Swapping Residues in a Nanobody Against an HPt Domain Protein

The target is an HPt domain-containing protein from Candidatus Roizmanbacteria: MPVDLNEYKQLYLETASDKLSEMTDLLSAVEQRHDPKAQADFHRLAHSIKSQSLVMGYYQLGLAGKILEALFRAVQKDQIKLDTNIFEIIKKTLNAMNQSLISIQSQQGELNLSHEIQSLEEHTKIRLLDP

The starting nanobody, numbered sequentially along its chain: QVQLVESGGGLVQAGGSLRLSCAASGYTDSIAIMGWYRQAPGKERELVAGIFIGDGSAYYADSVKGRFTISRDNAKNTVYLQMNSLKPEDTAVYYCAAVVEGEEFESYWGQGTQVTVSS

Computed backbone of the complex, before any changes:
């Protein structure tokens, strides 16, 4: 009998919600203290969101995770500096991702996150192969 | 081609503890999720606990929260189910399952291990 991925929906929703909450706290630490550990932890959580969202078939959340992962990888390598505008866009993106989790929980499916992803691409010059 | 082998089942008194193991072998690098299911006589198979292998994030059915813990040892390609405060209602065959990431997601099941909780 094949495994029904819908049985793992609550695994995904609960743990993704926790990850996004932690990422919000980490973003504050990066903004206020330029904390390198917070940068690395944010990158790790973005990678998990990307991977786990794609496994569950949540393509938009996966792409949002992918651009956040790429952004923080570049920040860790000193290839991008986060300014006030980029911090605000990241905050809006995390909020939109949380709203998408609420929409999934309400059986309305994930939200379209293309505007948030495009805003990050435009302000960071990161381009995804499949945005 | 993933093979799953459960172990650790047996007979235990109510209030007791057991630890189940599920060892994965074969092409294990693409395993994304592992889960423990149980099936009692005359009932449908139900998910008891699940884990994302990559980061260890875990989920539990309401009936086992606070009593059961799923964990992983990626070096051994093994997940565990620590079952505490066992009740007769936990009596079932416990099955390990794995979801493998790929172009089409594939799933694999173990053979099952019997857990019997006597009152």
């Amino acid at each position: 009998m094949p495994v029904d991925l819908n049985e793992y929906k609550q695994l995904y929703l609960e743990t993704a919600s926790d990850k996004l909450s932690e990422m919000t706290d980490l973003l504050s630490a990066v903004e206020q203290r330029h904390d390198p550990k917070a940068q690395a932890d944010f990158h790790r959580l973005a990678h998990s969101i990307k991977s786990q969202s794609l496994v569950m078939g949540y393509y938009q959340l996966g792409l949002a995770g992918k651009i956040l992962e790429a952004l923080f990888r570049a920040v860790q390598k000193d290839q991008i500096k986060l300014d006030t505008n980029i911090f605000e866009i990241i905050k809006k993106t995390l909020n939109a991702m949380n709203q998408s989790l609420i929409s999934i929980q309400s059986q309305q499916g994930e939200l379209n996150l293309s505007h948030e992803i495009q805003s990050l691409e435009e302000h960071t010059k990161i381009r995804l192969l499949d945005p | 081609q993933v093979q799953l082998v459960e172990s650790g089942g047996g007979l235990v008194q109510a209030g007791g503890s057991l630890r189940l193991s599920c060892a994965a072998s074969g092409y294990t690098d693409s395993i994304a999720i592992m889960g423990w299911y149980r099936q009692a006589p005359g009932k449908e198979r139900e998910l008891v606990a699940g884990i994302f292998i990559g980061d260890g994030s875990a989920y539990y059915a309401d009936s086992v929260k606070g009593r059961f813990t799923i964990s992983r040892d990626n070096a051994k390609n093994t997940v565990y189910l620590q079952m505490n405060s066992l009740k007769p209602e936990d009596t079932a065959v416990y099955y390990c399952a794995a979801v493998v990431e790929g172009e089409e997601f594939e799933s694999y099941w173990g053979q099952g291990t019997q857990v019997t909780v006597s009152s």

All structures and binding outcomes here are computed, not measured.

Problem: The starting nanobody is the first parent. Its CDR2 residue F52 rests on target L11, Y12 and Q52, while in CDR3, V99 meets target V3 and L5, and F105 meets target V55. What does F52->A/V99->I/F105->M do?

Solution: It ranks far worse, with no reliable binding pose. Losing the F52 ring may remove an anchor, though the swaps cannot be separated.

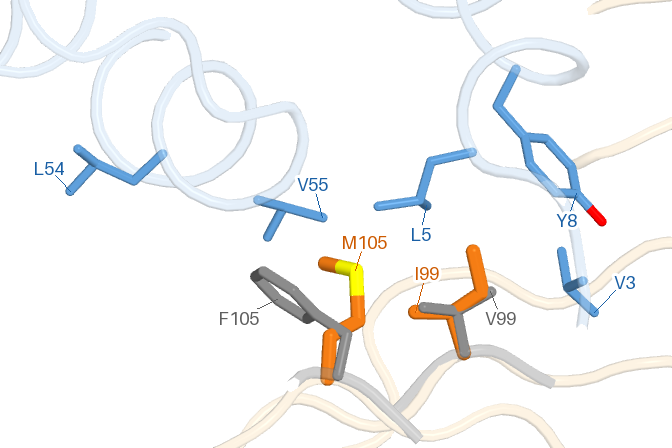
F105->M and V99->I overlaid on the parent's pose near target V3, L5 and V55, with old side chains gray, new ones orange and target residues blue. Here and below, any dashes link polar atoms that lie close in one sampled model; a bond that most other predictions lack is treated as absent in the text.

Problem: Next to F52, binder I51 grazes target L11. How does I51->P/F52->L fare?

Solution: Affinity is expected to drop sharply, and the pose is uncertain. Leucine lacks the ring's broad face, and proline may disrupt the strand.

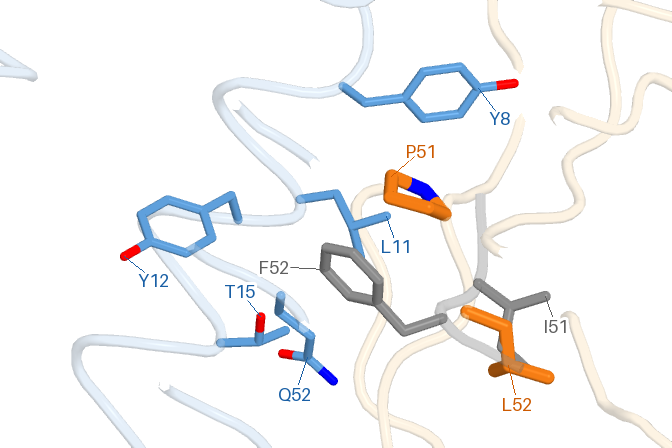
F52->L and I51->P overlaid on the parent's pose near target L11, Y12 and Q52.

Problem: CDR1 residues M34 and G35 brush target Y8, and F105 lies against target V55. What about M34->F/G35->M/F105->V?

Solution: This ranks much worse and yields no trustworthy complex. Position 34 usually faces the nanobody's core, so added bulk there or at 35 could distort the binding face.

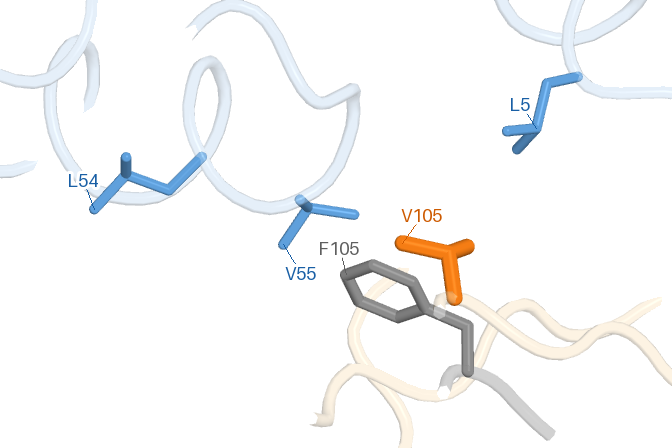
F105->V with target L5, L54 and V55.

Problem: I33 in CDR1 sits against target Y8 and V55, and A58 in CDR2 skims target L11. Does I33->F/A58->G help?

Solution: It is expected to reduce affinity greatly, and no dependable pose emerges. A ring may fit poorly at 33, or glycine may loosen CDR2.

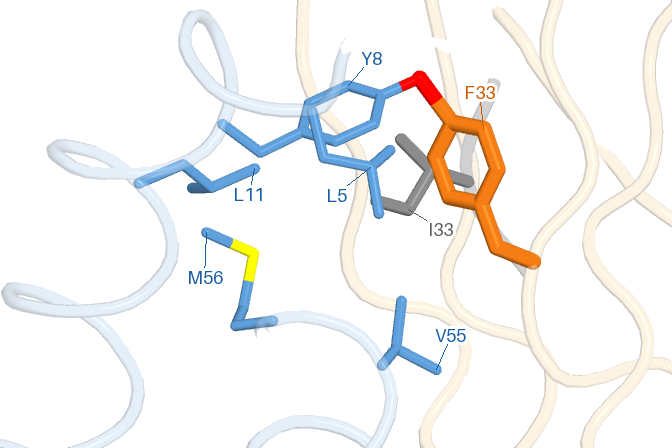
I33->F with target Y8, V55 and M56.

Problem: A58 skims target L11, CDR3's E101 contacts target V55, and S107 hydrogen-bonds to the backbone of target V3. What follows from A58->W/E101->F/S107->R?

Solution: The variant ranks far below the parent, its placement unresolved. Each swap adds bulk, so crowding is plausible.

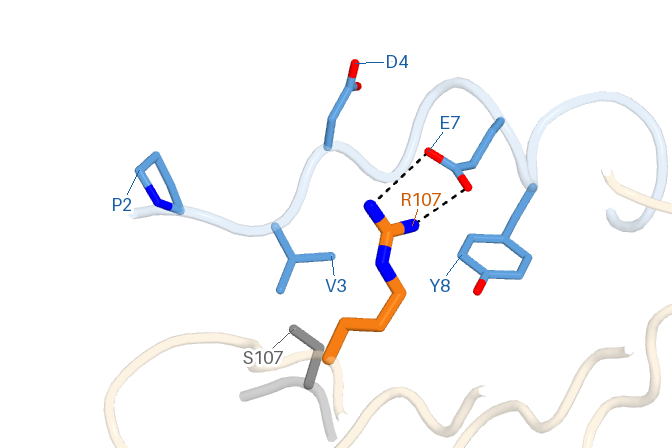
S107->R with target P2, V3 and D4.

Problem: Binder I33 and G35 both border target Y8, with I33 also reaching target V55. How does I33->G/G35->S compare?

Solution: Predicted affinity falls steeply, with no credible pose. Removing the isoleucine side chain probably leaves a hydrophobic gap.

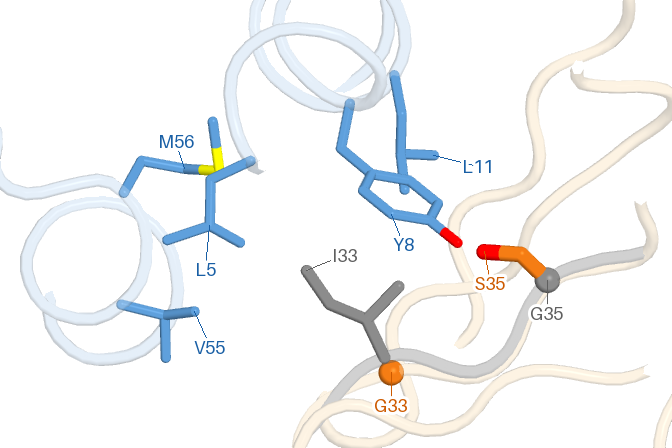
I33->G and G35->S overlaid on the parent's pose near target Y8 and V55.

Problem: Take those same neighbors of target Y8, plus S107 beside target V3. What does I33->Q/G35->D/S107->R bring?

Solution: It ranks far worse, and its docking is unclear. Polar and charged groups likely suit this largely nonpolar patch poorly.

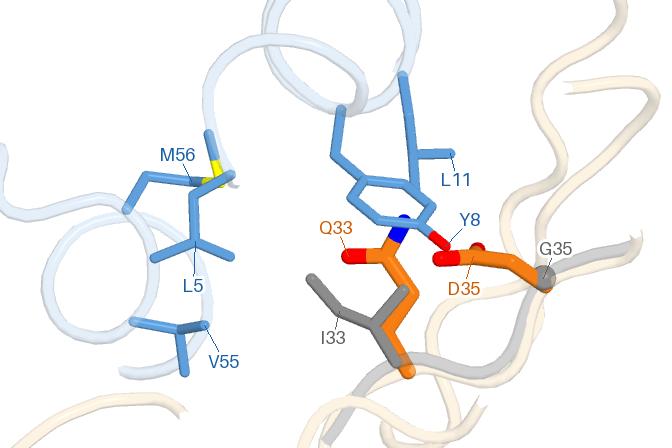
I33->Q and G35->D overlaid on the parent's pose near target L5, Y8 and V55.

Problem: In CDR2, G50 grazes target Y8 and L11, F52 rests on target L11, Y12 and Q52, and S57 touches target T15 and hydrogen-bonds to target K19. What happens with G50->P/F52->L/S57->R?

Solution: A large loss of affinity is expected, with no settled pose. The ring is gone again, and arginine may repel target K19.

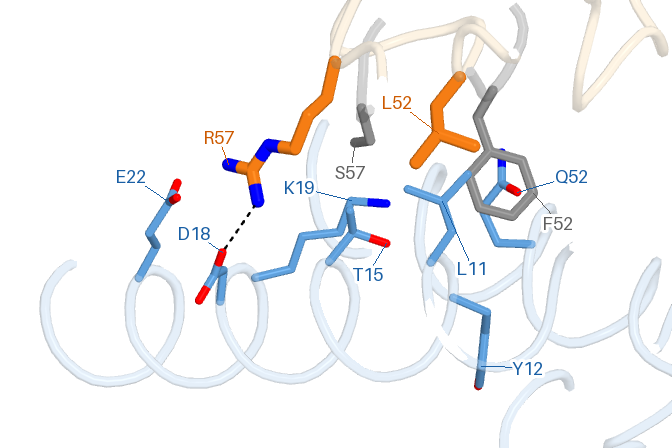
F52->L and S57->R with target L11, Y12, T15 and K19.

Problem: S57 contacts target T15 and K19, and its neighbor A58 skims target L11. How does S57->P/A58->T rank?

Solution: It ranks better and becomes the parent. P57 gives up the hydrogen bond but nestles against target L11 and T15, while T58 stays marginal. Elsewhere, F52 reaches target M56, F105 reaches target L5, and E101 hydrogen-bonds to target S51. Proline may stiffen the loop while adding nonpolar contact, though the credit belongs to the pair.

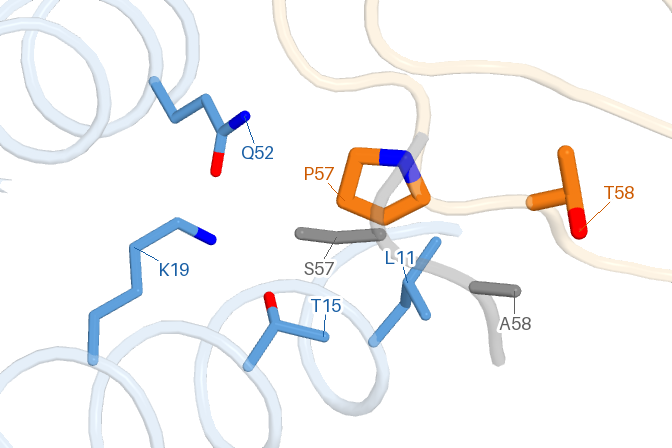
S57->P and A58->T with target L11, T15 and K19.

Problem: P57 now lies on target L11 and T15, with T58 at the edge of target L11. What does P57->Y/T58->L do?

Solution: It is expected to reduce affinity severely, leaving the pose in doubt. These larger side chains may upset the loop's fit against the helix.

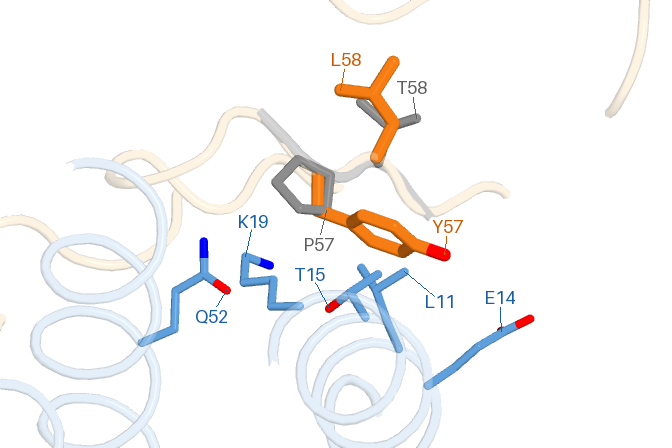
P57->Y and T58->L overlaid on the parent's pose near target L11, T15 and K19.

Problem: E106 in CDR3 makes no lasting contact with the target. Does reversing its charge with E106->K matter?

Solution: The ranking is essentially unchanged, so the parent stays. K106 also stays clear of the target, which probably explains the indifference.

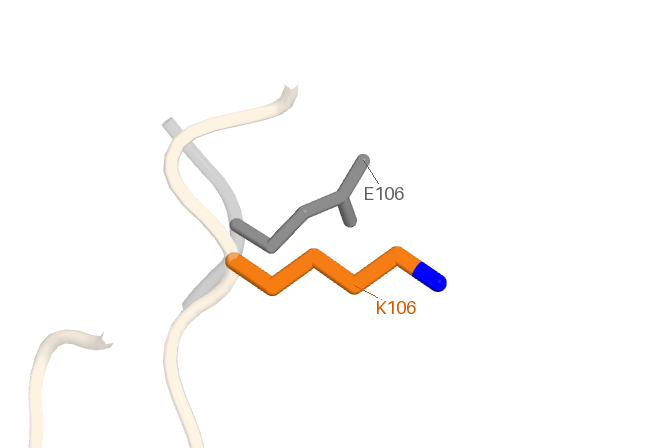
E106->K, with no target residue close enough to draw.

Problem: CDR1's A32 touches target V55, I33 meets target Y8 and V55, and T58 skims target L11. What comes of A32->T/I33->L/T58->P?

Solution: It ranks far worse. L33 keeps target Y8 but loses V55, T32 only brushes target S51 and V55, and P58 remains peripheral. Binder D55 loses its hydrogen bond to target Q52, and V99 and F105 leave target L5. The altered shapes may shift the whole binding face.

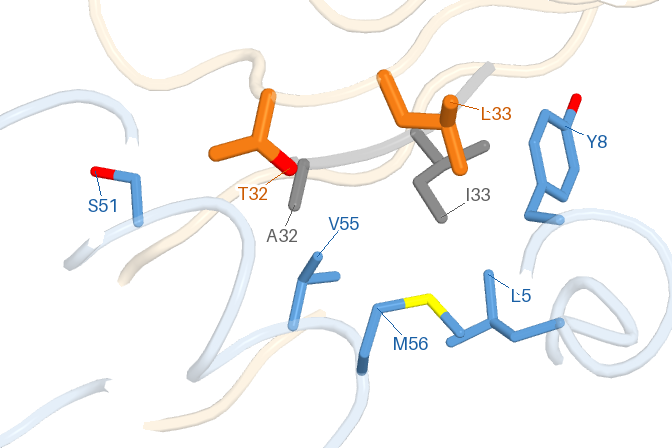
I33->L and A32->T with target Y8, S51 and V55.

Problem: G50 grazes target Y8, P57 lies on target L11 and T15, and Y59 lightly touches target E7 and L11. How about G50->T/P57->A/Y59->L?

Solution: Expected affinity is much reduced, and no convincing complex forms. CDR2 may miss proline's rigidity or lack room at 50.

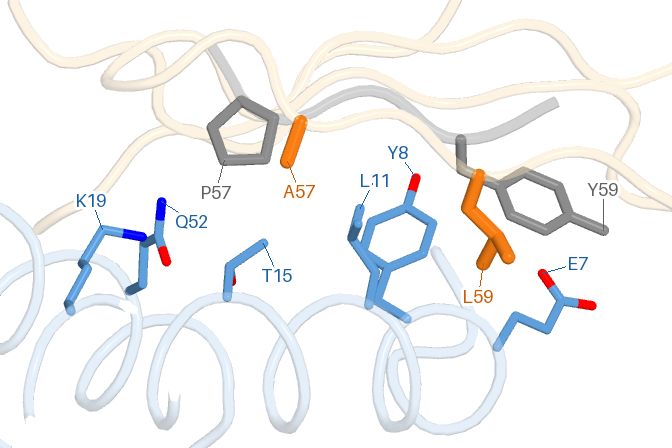
P57->A and Y59->L with target E7, L11 and T15.

Problem: Binder T58 has only slight contact with target L11. What does T58->V do alone?

Solution: It is expected to enhance affinity and is carried forward. V58 remains marginal, V99 and F105 lose target L5, and E101 loses its bond to target S51, so the contacts do not explain the gain. Valine's preference for strands may help.

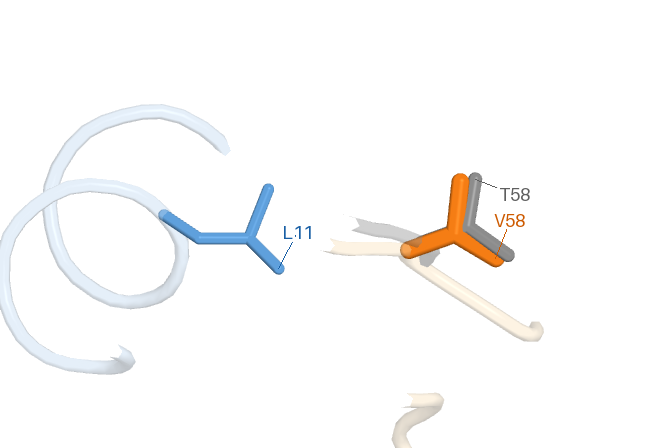
T58->V with target L11.

Problem: A32 touches target V55, E101 now just grazes target L54, and CDR3's E104 has no stable target contact. What results from A32->G/E101->P/E104->P?

Solution: The trio ranks better and becomes the parent. P101 settles against target L54 and V55, G32 hardly reaches V55, and P104 stays off the target. F105 moves from target L54 and V55 to P2 and V3, and V99 regains target L5. The prolines may preshape CDR3 and put nonpolar surface against the target, but no swap is isolated.

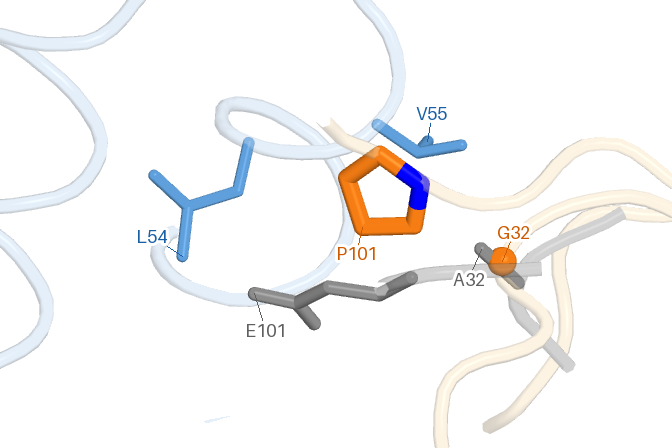
E101->P and A32->G with target L54 and V55.

Problem: G32 brushes target V55, Y59 brushes target E7 and L11, and F105 covers target P2, V3 and L5. How does G32->S/Y59->N/F105->Y fare?

Solution: It ranks far worse despite new hydrogen bonds from N59 and Y105 to the backbones of target E7 and V3, respectively. S32 meets target V55, Y105 loses target P2, and binder E103 now touches binder Y59's namesake on the target, Y59. The new bonds may not repay the cost of shedding water.

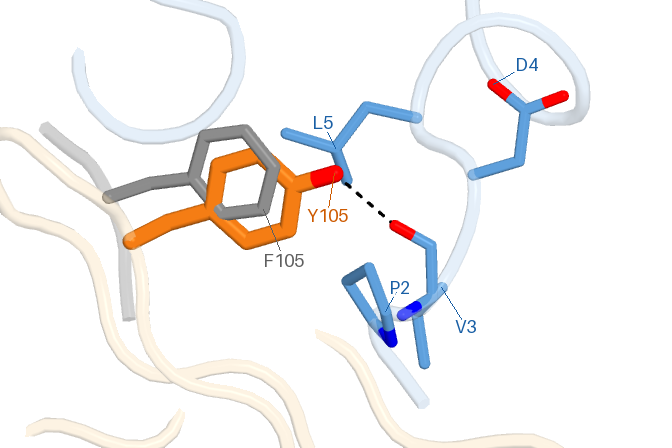
F105->Y with target P2, V3 and L5.

Problem: G32 brushes target V55, and F52 sits among target Y8, L11, Y12, Q52, V55 and M56. Binder D55 forms a salt bridge with target K19 and hydrogen bonds to target S48 and Q52. What does G32->T/F52->W/D55->N do?

Solution: It is expected to reduce affinity sharply, with no reliable pose. Tryptophan may overfill the pocket, and neutral asparagine cannot form the salt bridge.

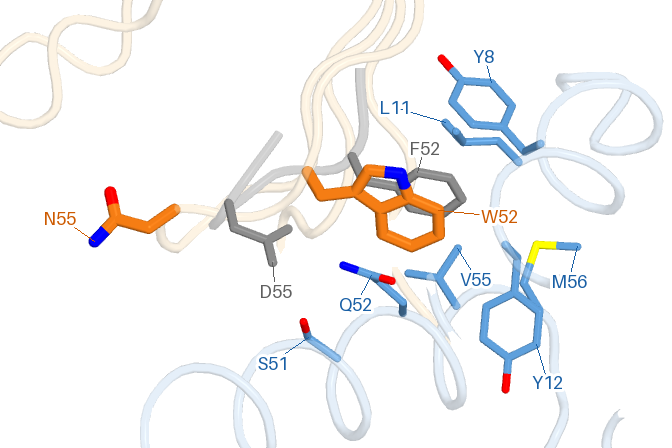
F52->W and D55->N with target Y8, Y12, Q52 and M56.

The best design carries A32->G/S57->P/A58->V/E101->P/E104->P, has a confidently predicted interface and ranks far better than the start: QVQLVESGGGLVQAGGSLRLSCAASGYTDSIGIMGWYRQAPGKERELVAGIFIGDGPVYYADSVKGRFTISRDNAKNTVYLQMNSLKPEDTAVYYCAAVVPGEPFESYWGQGTQVTVSS

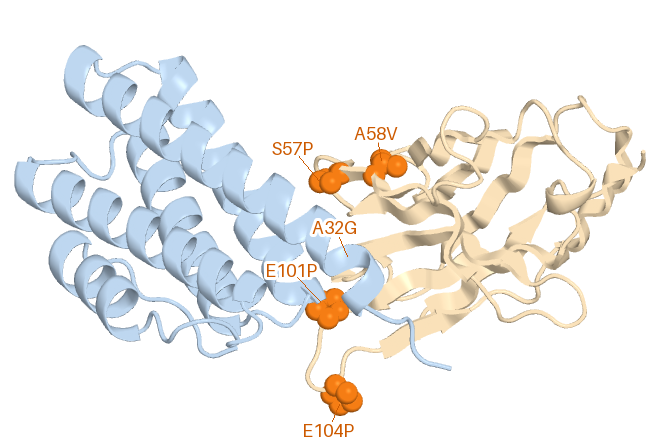
The final complex, with the target pale blue, the binder pale orange and side chains that differ from the start as orange spheres.

The predictions favor a mostly hydrophobic binding face. F52 sits between the target's helices, I33 covers target Y8 and V55, and D55 supplies a negative charge for target K19. Compact prolines at 57 and 101 meet target L11 and T15, and L54 and V55, respectively. Nonpolar V99 and F105 cover the target's N-terminal stretch, where S107 and W109 hydrogen-bond to its backbone. Framework Y37 hydrogen-bonds to target Y8, with L47 alongside. At 58, valine is preferred to threonine.

The predictions disfavor variants that replace F52 or I33, give the glycines at 35 and 50 side chains, or put large residues at 57, 58 or 107. Those swaps came in combinations, so each warning is tentative.